# A nanobody against a DUF4926 protein

The starting design is a 124-residue nanobody (VHH) modelled against a DUF4926 domain-containing protein from Bacillota. Every structure and binding outcome here is a prediction, with nothing measured. Numbering runs sequentially along each chain, without an antibody scheme.

Target: MSFIELDTVVILKDYPNEGLKKGDIGVVVSVHTVPNEAYEIEFVDDEGKTKSIIVLEPHEIEKYVG

Starting nanobody: DVQLVESGGGLVQPGGSLRLSCAYSGSTAGILFMDWYRQAPGKERELVAGIARLPSRGADSTNYADSVKGRFTISRDSAKNTVYLQMNSLKPEDTAVYYCNAIQLADFRRYDYWGQGTQVTVSS

A model of the two together, with the target as the first chain:
């Protein structure tokens, strides 16, 4: 259940403080393994600019495949 | 909506070079990934090279299929809205239709766009 940089991922729950909803699609920008497996995910607005970057654990995301 | 137009394909001898171009136009904000795929007769379409530009980063990230590393180079000219695939040391097994693909992230959704392809033929 590993993700790599530049994977497109779907969040599995809402993050209201970030203005994000279940099903929103972001991109992996960093992979962390210490202290535990975690991923920085970037979300982009409708103008192509960064809306938010949040750190999520593997169970909070799944890989988007088109 | 985004439109992709490939050009630069043709017939070339083994060991030769070609440069493919993919011009993109339309509502292009949020295009984060531009990829080249190829499909040889009787085979499935395969990723050849990709280039990504994240808004949070100032530089492009590139990736290549093992079969083309060291021979092909992908690059992006944002001023011309064009992605290039420089193909050197071409081999007969590189013969395929090459397709440009763009992935746009906008409004928390993903949109995929494809060009119609350009034929590359490498023959001895």
């Amino acid at each position: 259940m590993s993700f790599i940089e530049l994977d497109t991922v779907v969040i599995l729950k809402d993050y209201p403080n970030e203005g994000l909803k279940k099903g929103d699609i972001g991109v992996v920008v960093s992979v962390h393994t210490v202290p535990n497996e975690a991923y920085e995910i970037e979300f982009v607005d409708d103008e192509g600019k960064t809306k938010s970057i949040i750190v999520l654990e593997p169970h909070e995301i799944e890989k988007y495949v088109g | 909506d985004v439109q992709l137009v490939e050009s630069g394909g043709g017939l070339v001898q083994p060991g030769g070079s070609l440069r493919l171009s993919c011009a993109y136009s339309g509502s292009t904000a949020g295009i984060l990934f531009m990829d080249w795929y190829r499909q040889a007769p009787g085979k499935e379409r395969e990723l050849v090279a990709g280039i990504a530009r994240l808004p949070s980063r100032g530089a492009d990230s590139t990736n290549y299929a093992d079969s083309v590393k060291g021979r092909f180079t992908i690059s992006r000219d944002s001023a011309k809205n064009t992605v290039y695939l420089q193909m050197n040391s071409l081999k007969p097994e590189d013969t395929a239709v090459y397709y440009c693909n763009a992935i746009q992230l906008a409004d928390f959704r993903r949109y995929d766009y494809w060009g119609q392809g350009t034929q590359v033929t490498v023959s001895s």

Nanobody Phe33 in CDR1 and Leu54 in CDR2 cover target Leu6 and Val27. Also in CDR2, Ser56 and Arg57 engage target Glu42 and Glu5 respectively, while CDR3 lies along target Ile25, Gly26 and Tyr64. Each variant is made from, and compared with, the parent sequence, meaning the best design so far.

## Phe33→Val and Leu105→Ile

Phe33 rests on target Leu6 and Val27, and Leu105 in CDR3 on target Gly26. The variant is predicted to bind far less strongly than the parent sequence. No reliable complex emerges, and the two replacements cannot be judged separately.

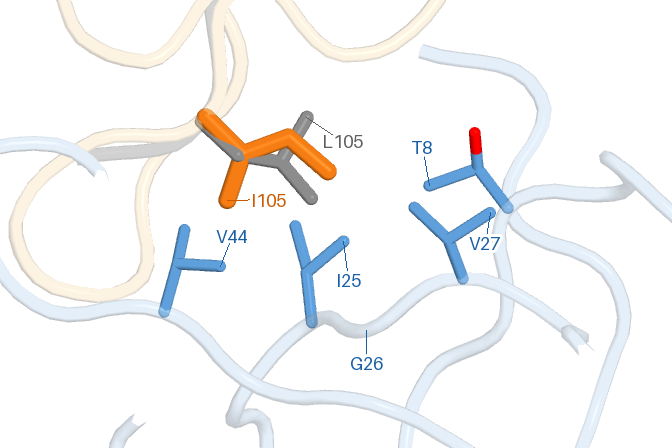
Leu105→Ile near target Ile25, Gly26 and Val27, with old side chains gray, new ones orange and target residues blue. The close-ups each come from a single predicted structure, whose polar contacts are dashed; a bond that most other predictions lack is treated as absent in the text.

## Phe33→Val, Leu54→Ile and Arg109→Lys

Phe33 and Leu54 share the target's Leu6 and Val27, with Leu54 also reaching Val29. Arg109 in CDR3 only grazes target Ile25. Introduce these replacements and predicted binding declines steeply. The nanobody's placement is again uncertain, and Phe33→Val is the common element.

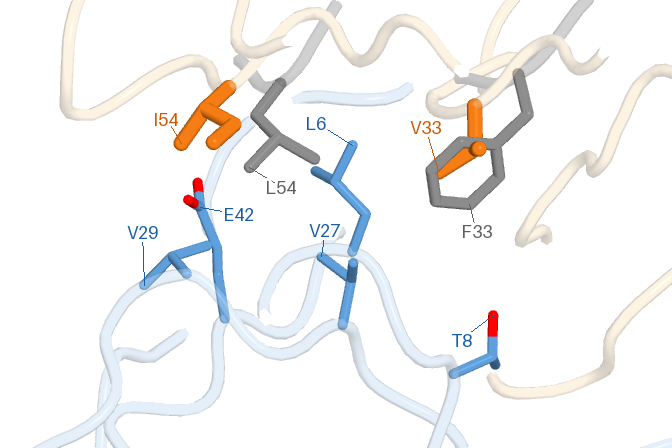
Leu54→Ile and Phe33→Val near target Leu6, Val27 and Val29.

## Phe33→Val

Here only the ring over target Leu6 and Val27 is replaced. Predicted binding is severely impaired, with no dependable pose. This replacement alone is enough to unsettle the starting design, perhaps because valine cannot fill the ring's space in this arrangement.

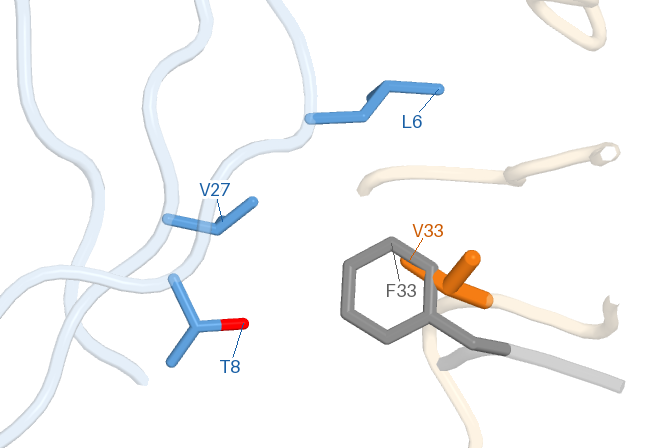
Phe33→Val beside target Leu6, Thr8 and Val27.

## Ser56→Ile and Leu105→Ile

Ser56 hydrogen-bonds to target Glu42 through both side chain and backbone, and Leu105 lies on target Gly26. The variant is expected to bind more strongly and becomes the parent sequence.

Ile56 keeps the backbone bond and packs against target Val29, Glu42 and Ile53, while Ile105 meets target Thr8 and Val27. Nanobody Arg57 gains a hydrogen bond to target Ser30. Added nonpolar burial plausibly outweighs the lost hydroxyl, though neither replacement can be credited alone.

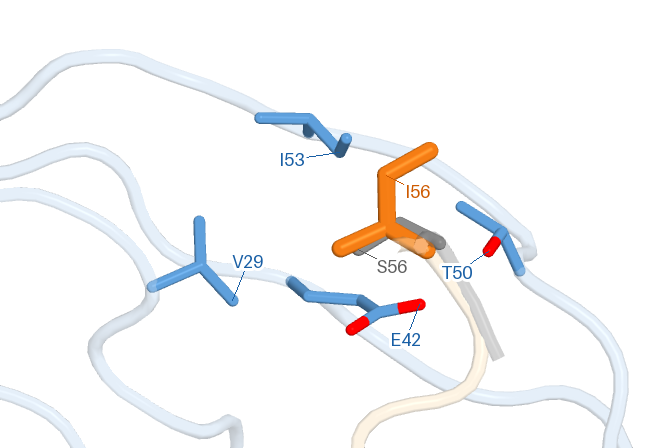
Ser56→Ile among target Val29, Glu42 and Ile53.

## Asp112→Ser

Asp112 in CDR3 has no lasting contact with the target. Replacing it brings a decline in computed binding, so the aspartate stays.

Ser112 makes no steady contact either, but the nanobody loses bonds from Arg57 to target Ser30 and from Arg110 to target Thr8, along with Ile105's packing on target Val27. Asp112 may help hold the loop in shape.

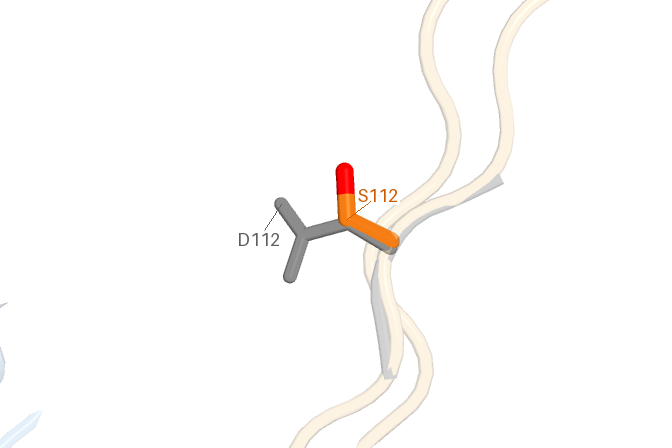
Asp112→Ser, with no target residue close enough to draw.

## Phe33→Val, Leu54→Ile and Phe108→Lys

Phe33 and Leu54 cover the patch around target Leu6 and Val27. Phe108 in CDR3 touches target Leu20, Asp24, Phe43 and Lys51, and pairs its backbone with target Ile25. Modelled binding is improved, and all three replacements are carried forward.

The pose shifts. Val33 holds target Leu6 and Val27, Ile54 moves onto target Glu42 and Ile53, and Lys108 forms a salt bridge with target Asp24. Nanobody Leu32 now packs on target Val27 and Val44, and Arg53 pairs with target Glu42. Valine at position 33, so costly earlier, apparently suits this new arrangement: a replacement's effect depends on its context.

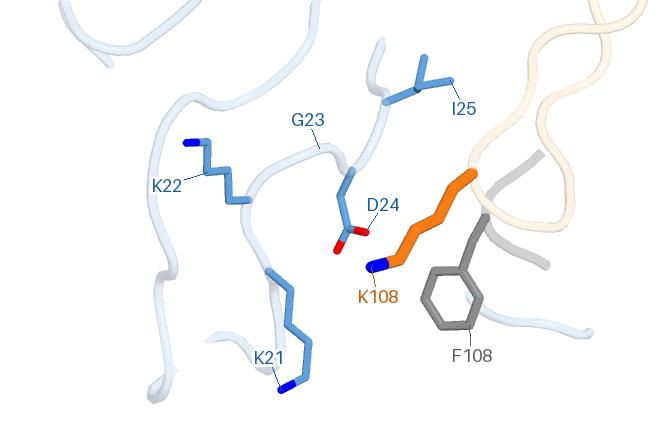
Phe108→Lys near target Lys22, Asp24 and Ile25, with the old nanobody overlaid on the new pose.

## Ala29→Asn

Ala29 in CDR1 now just brushes target Glu47 and Gly48. The variant is predicted to bind about as strongly as the parent sequence, which is retained. Asn29 packs on target Glu47 and hydrogen-bonds to its backbone, but this bond may only replace one to water.

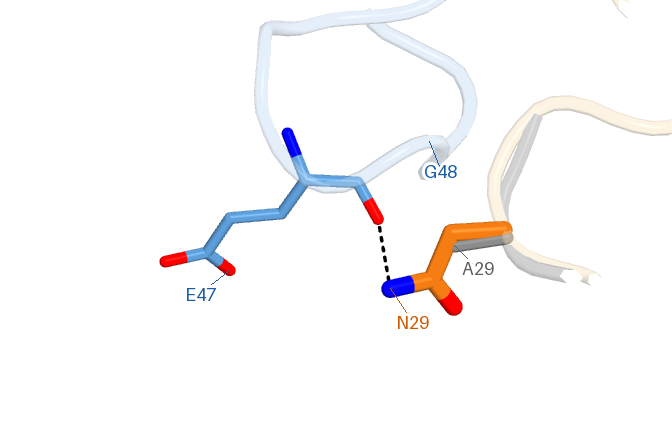
Ala29→Asn beside target Glu47 and Gly48.

## Gly50→Glu and Lys108→Arg

Gly50 in CDR2 scarcely reaches target Leu6, and Lys108 pairs with target Asp24. Make both replacements and the result is a large decline in predicted binding.

Arg108 keeps the salt bridge and adds a bond to the backbone of target Lys22. Glu50 presses on target Leu6. A carboxylate against a nonpolar side chain is the likelier problem, though this pair cannot establish that.

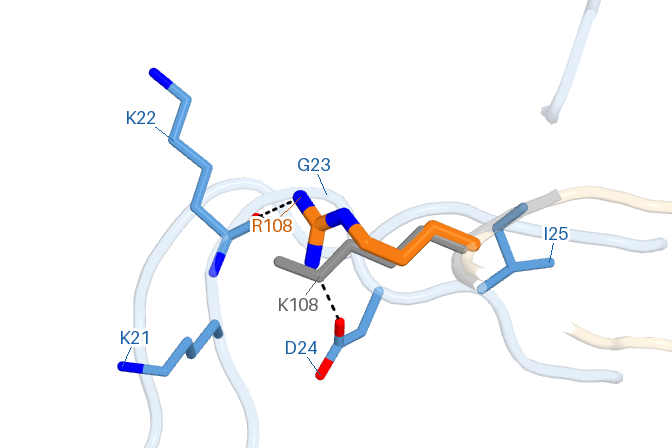
Lys108→Arg near target Lys22, Gly23 and Asp24.

## Ala52→Gly

Ala52 in CDR2 lightly touches target Leu6 and Val29. Computed binding is greatly improved, and this variant becomes the parent sequence.

Gly52 itself only skims target Leu6. The gains lie elsewhere: nanobody Leu32 packs on target Glu42, and the backbone of framework Thr62 bonds to target Glu5. Removing the methyl group may let the loop settle closer or adopt a more favorable backbone shape.

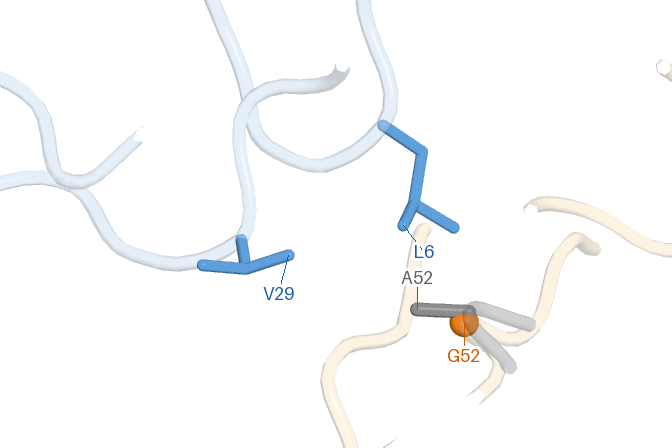
Ala52→Gly beside target Leu6 and Val29.

## Ile54→Asn

Ile54 packs against target Glu42 and Ile53. The variant is expected to bind much less strongly than the parent sequence.

Asn54 bonds to the backbone of target Val29 but gives up that packing. The bonds from nanobody Gly30 to target Gly48 and from Arg53 to target Thr50 also disappear. A nonpolar side chain here seems to keep neighboring contacts in register.

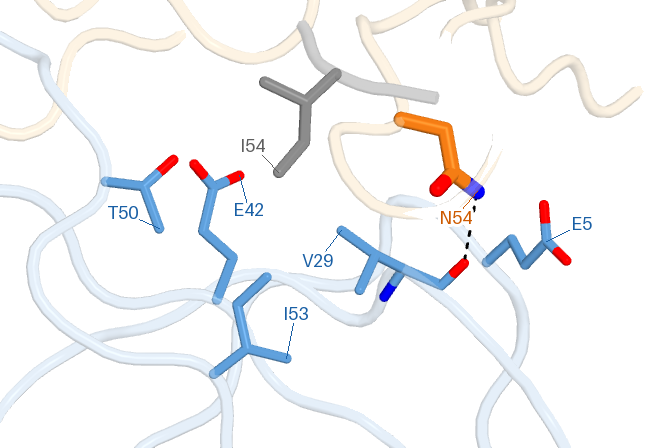
Ile54→Asn among target Val29, Glu42 and Ile53.

## Gly52→Val, Arg57→Ile and Arg110→Tyr

Gly52 sits near target Leu6. Arg57 bonds to target Ser30 and pairs with Glu40, while Arg110 in CDR3 packs against and bonds to target Thr8 and Tyr64. Together these replacements bring a sharp fall in predicted binding, and no trustworthy pose. Crowding at position 52 and the loss of either arginine are all possible causes.

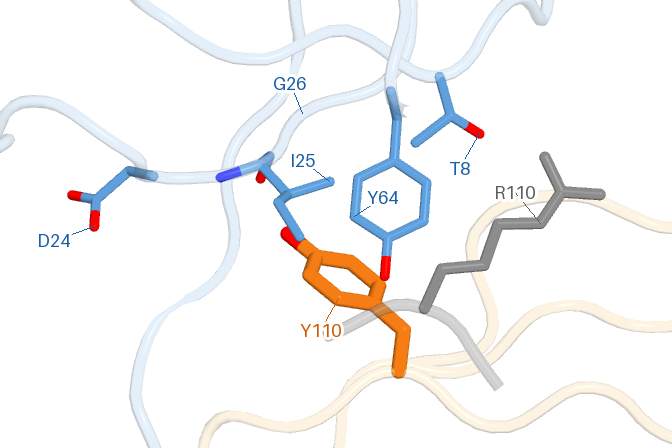
Arg110→Tyr near target Thr8, Ile25 and Tyr64, overlaid on the parent's pose.

## Leu32→Ile, Ile54→Asn and Lys108→Thr

Leu32 in CDR1 covers target Val27, Glu42 and Val44, Ile54 meets target Glu42 and Ile53, and Lys108 pairs with target Asp24. Modelled binding is badly impaired, with no settled placement. Asn54 is already damaging alone, so the other two replacements remain unresolved.

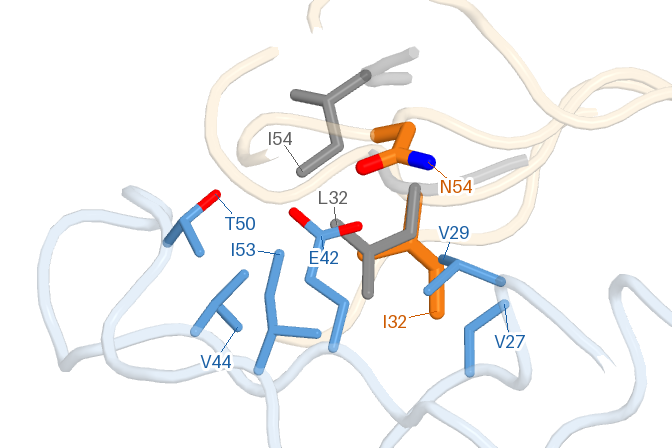
Leu32→Ile and Ile54→Asn near target Val27, Glu42, Val44 and Ile53, overlaid on the parent's pose.

## Gly30→Gln and Arg53→Gln

Gly30 in CDR1 shares a backbone hydrogen bond with target Gly48. Arg53 forms a salt bridge with target Glu42 and bonds to target Gly48 and Thr50. The variant is predicted to bind far less strongly.

Gln30 finds the backbone of target Asp45 and touches Asp46 and Gly48, but Gln53 holds nothing steadily. Losing the arginine's network is a likely cause, although the glycine may matter too.

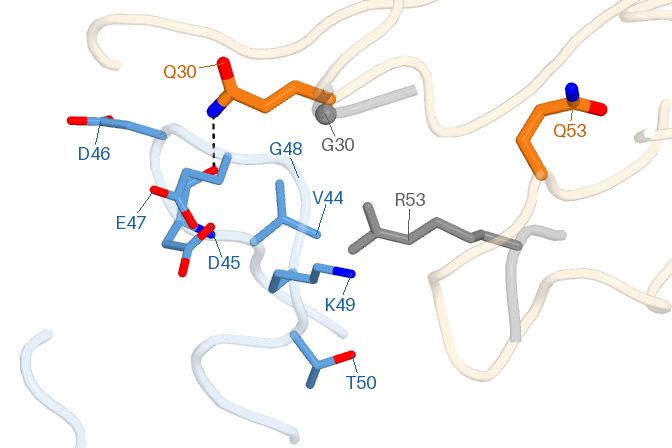
Gly30→Gln and Arg53→Gln along the target stretch from Val44 to Thr50.

## Ile56→Met, Ile105→Thr and Arg110→Lys

Ile56 rests on target Val29, Ile105 on target Ile25 and Val44, and Arg110 on target Thr8 and Tyr64. Introduce all three and computed binding drops markedly.

Met56 adds contact with target Ile53, but Thr105 loses target Val44 and Lys110 lacks the hydrogen bond to target Thr8. Nanobody Gly30 and Thr62 also lose their backbone bonds. Several small losses may be adding up.

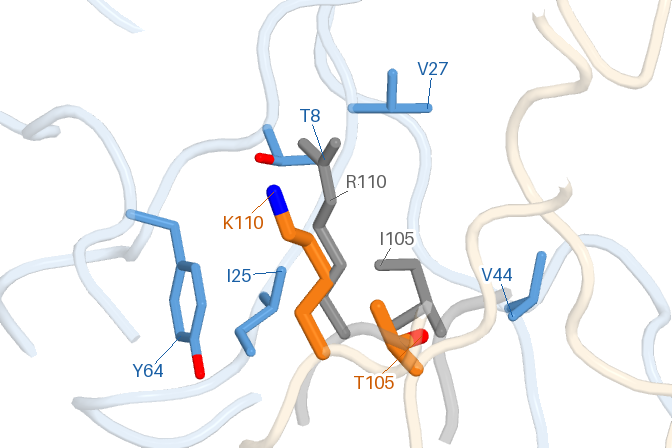
Arg110→Lys and Ile105→Thr near target Thr8, Ile25, Val44 and Tyr64.

## Lys108→Arg

The lysine paired with target Asp24 is now replaced alone. Predicted binding is essentially preserved, and the parent sequence stays.

Arg108 keeps the salt bridge, touches target Gly23 and bonds to the backbone of target Lys22. Either positive residue appears adequate. This points to Glu50 as the earlier liability, although that parent still had Ala52.

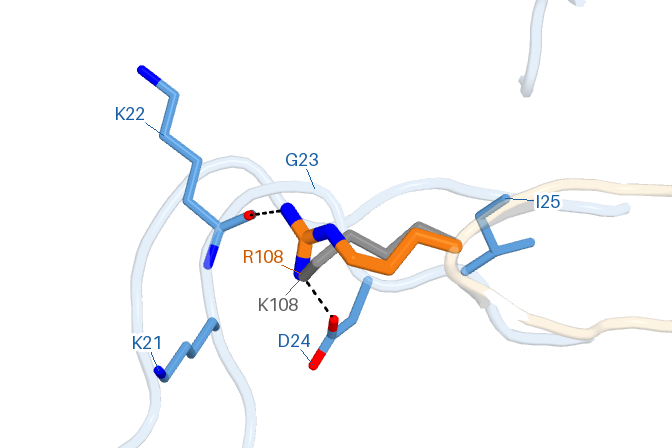
Lys108→Arg beside target Lys22, Gly23 and Asp24.

## Ile105→Leu, Lys108→Phe and Arg109→Lys

Ile105 packs on target Ile25 and Val44, Lys108 pairs with target Asp24, and Arg109 grazes target Ile25 and Tyr64. The variant is expected to bind much less strongly.

Leu105 trades target Val44 for Gly26, Phe108 lies on target Gly23 and Asp24 without a salt bridge, and Lys109 remains peripheral. The starting residues at positions 105 and 108 seem ill suited to the shifted pose, but their effects are not separated.

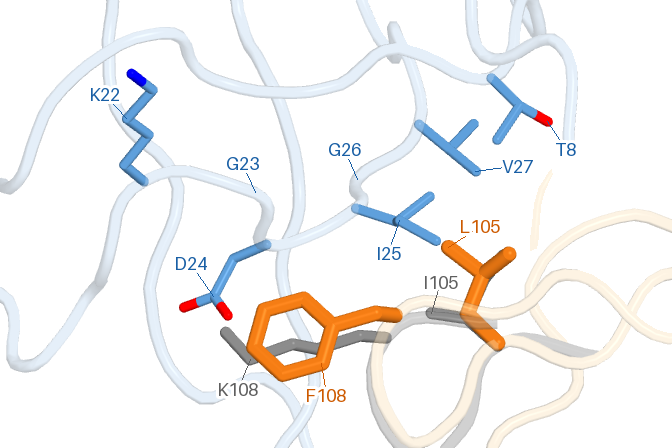
Ile105→Leu and Lys108→Phe near target Asp24, Ile25 and Gly26.

## The final design

The best design carries Phe33→Val, Ala52→Gly, Leu54→Ile, Ser56→Ile, Leu105→Ile and Phe108→Lys. It is predicted to bind far more strongly than the starting nanobody, with a confidently modelled interface.

Final nanobody: DVQLVESGGGLVQPGGSLRLSCAYSGSTAGILVMDWYRQAPGKERELVAGIGRIPIRGADSTNYADSVKGRFTISRDSAKNTVYLQMNSLKPEDTAVYYCNAIQIADKRRYDYWGQGTQVTVSS

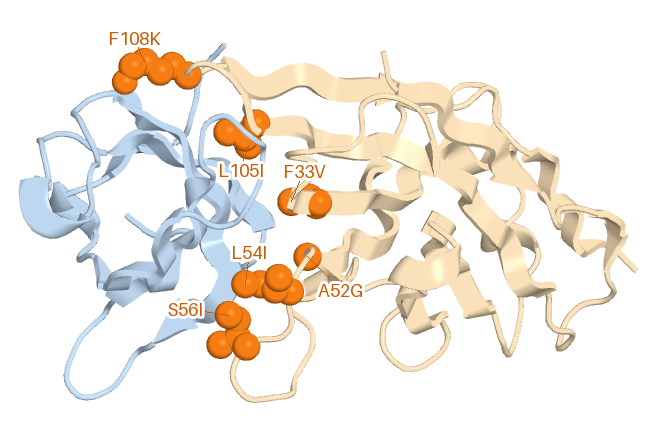
The final complex, with the target pale blue, the nanobody pale orange and side chains that differ from the start as orange spheres.

## What this target wants

The predictions favor a nonpolar center: nanobody Leu32, Val33, Ile54, Ile56 and Ile105 covering target Leu6, Ile25, Val27, Val29, Val44 and Ile53. Around it they favor positive side chains, with Arg53 at target Glu42, Arg57 at target Glu40, and lysine or arginine at position 108 facing target Asp24. Arg110 holds target Thr8 and Tyr64. Much of this support comes from combined replacements, and Val33 is favored only in the shifted pose.

The predictions also favor glycine at nanobody position 52, and keeping Gly30, Gly50 and Asp112. They argue against asparagine at position 54, probably against a carboxylate beside target Leu6, and against giving up established packing for a new hydrogen bond.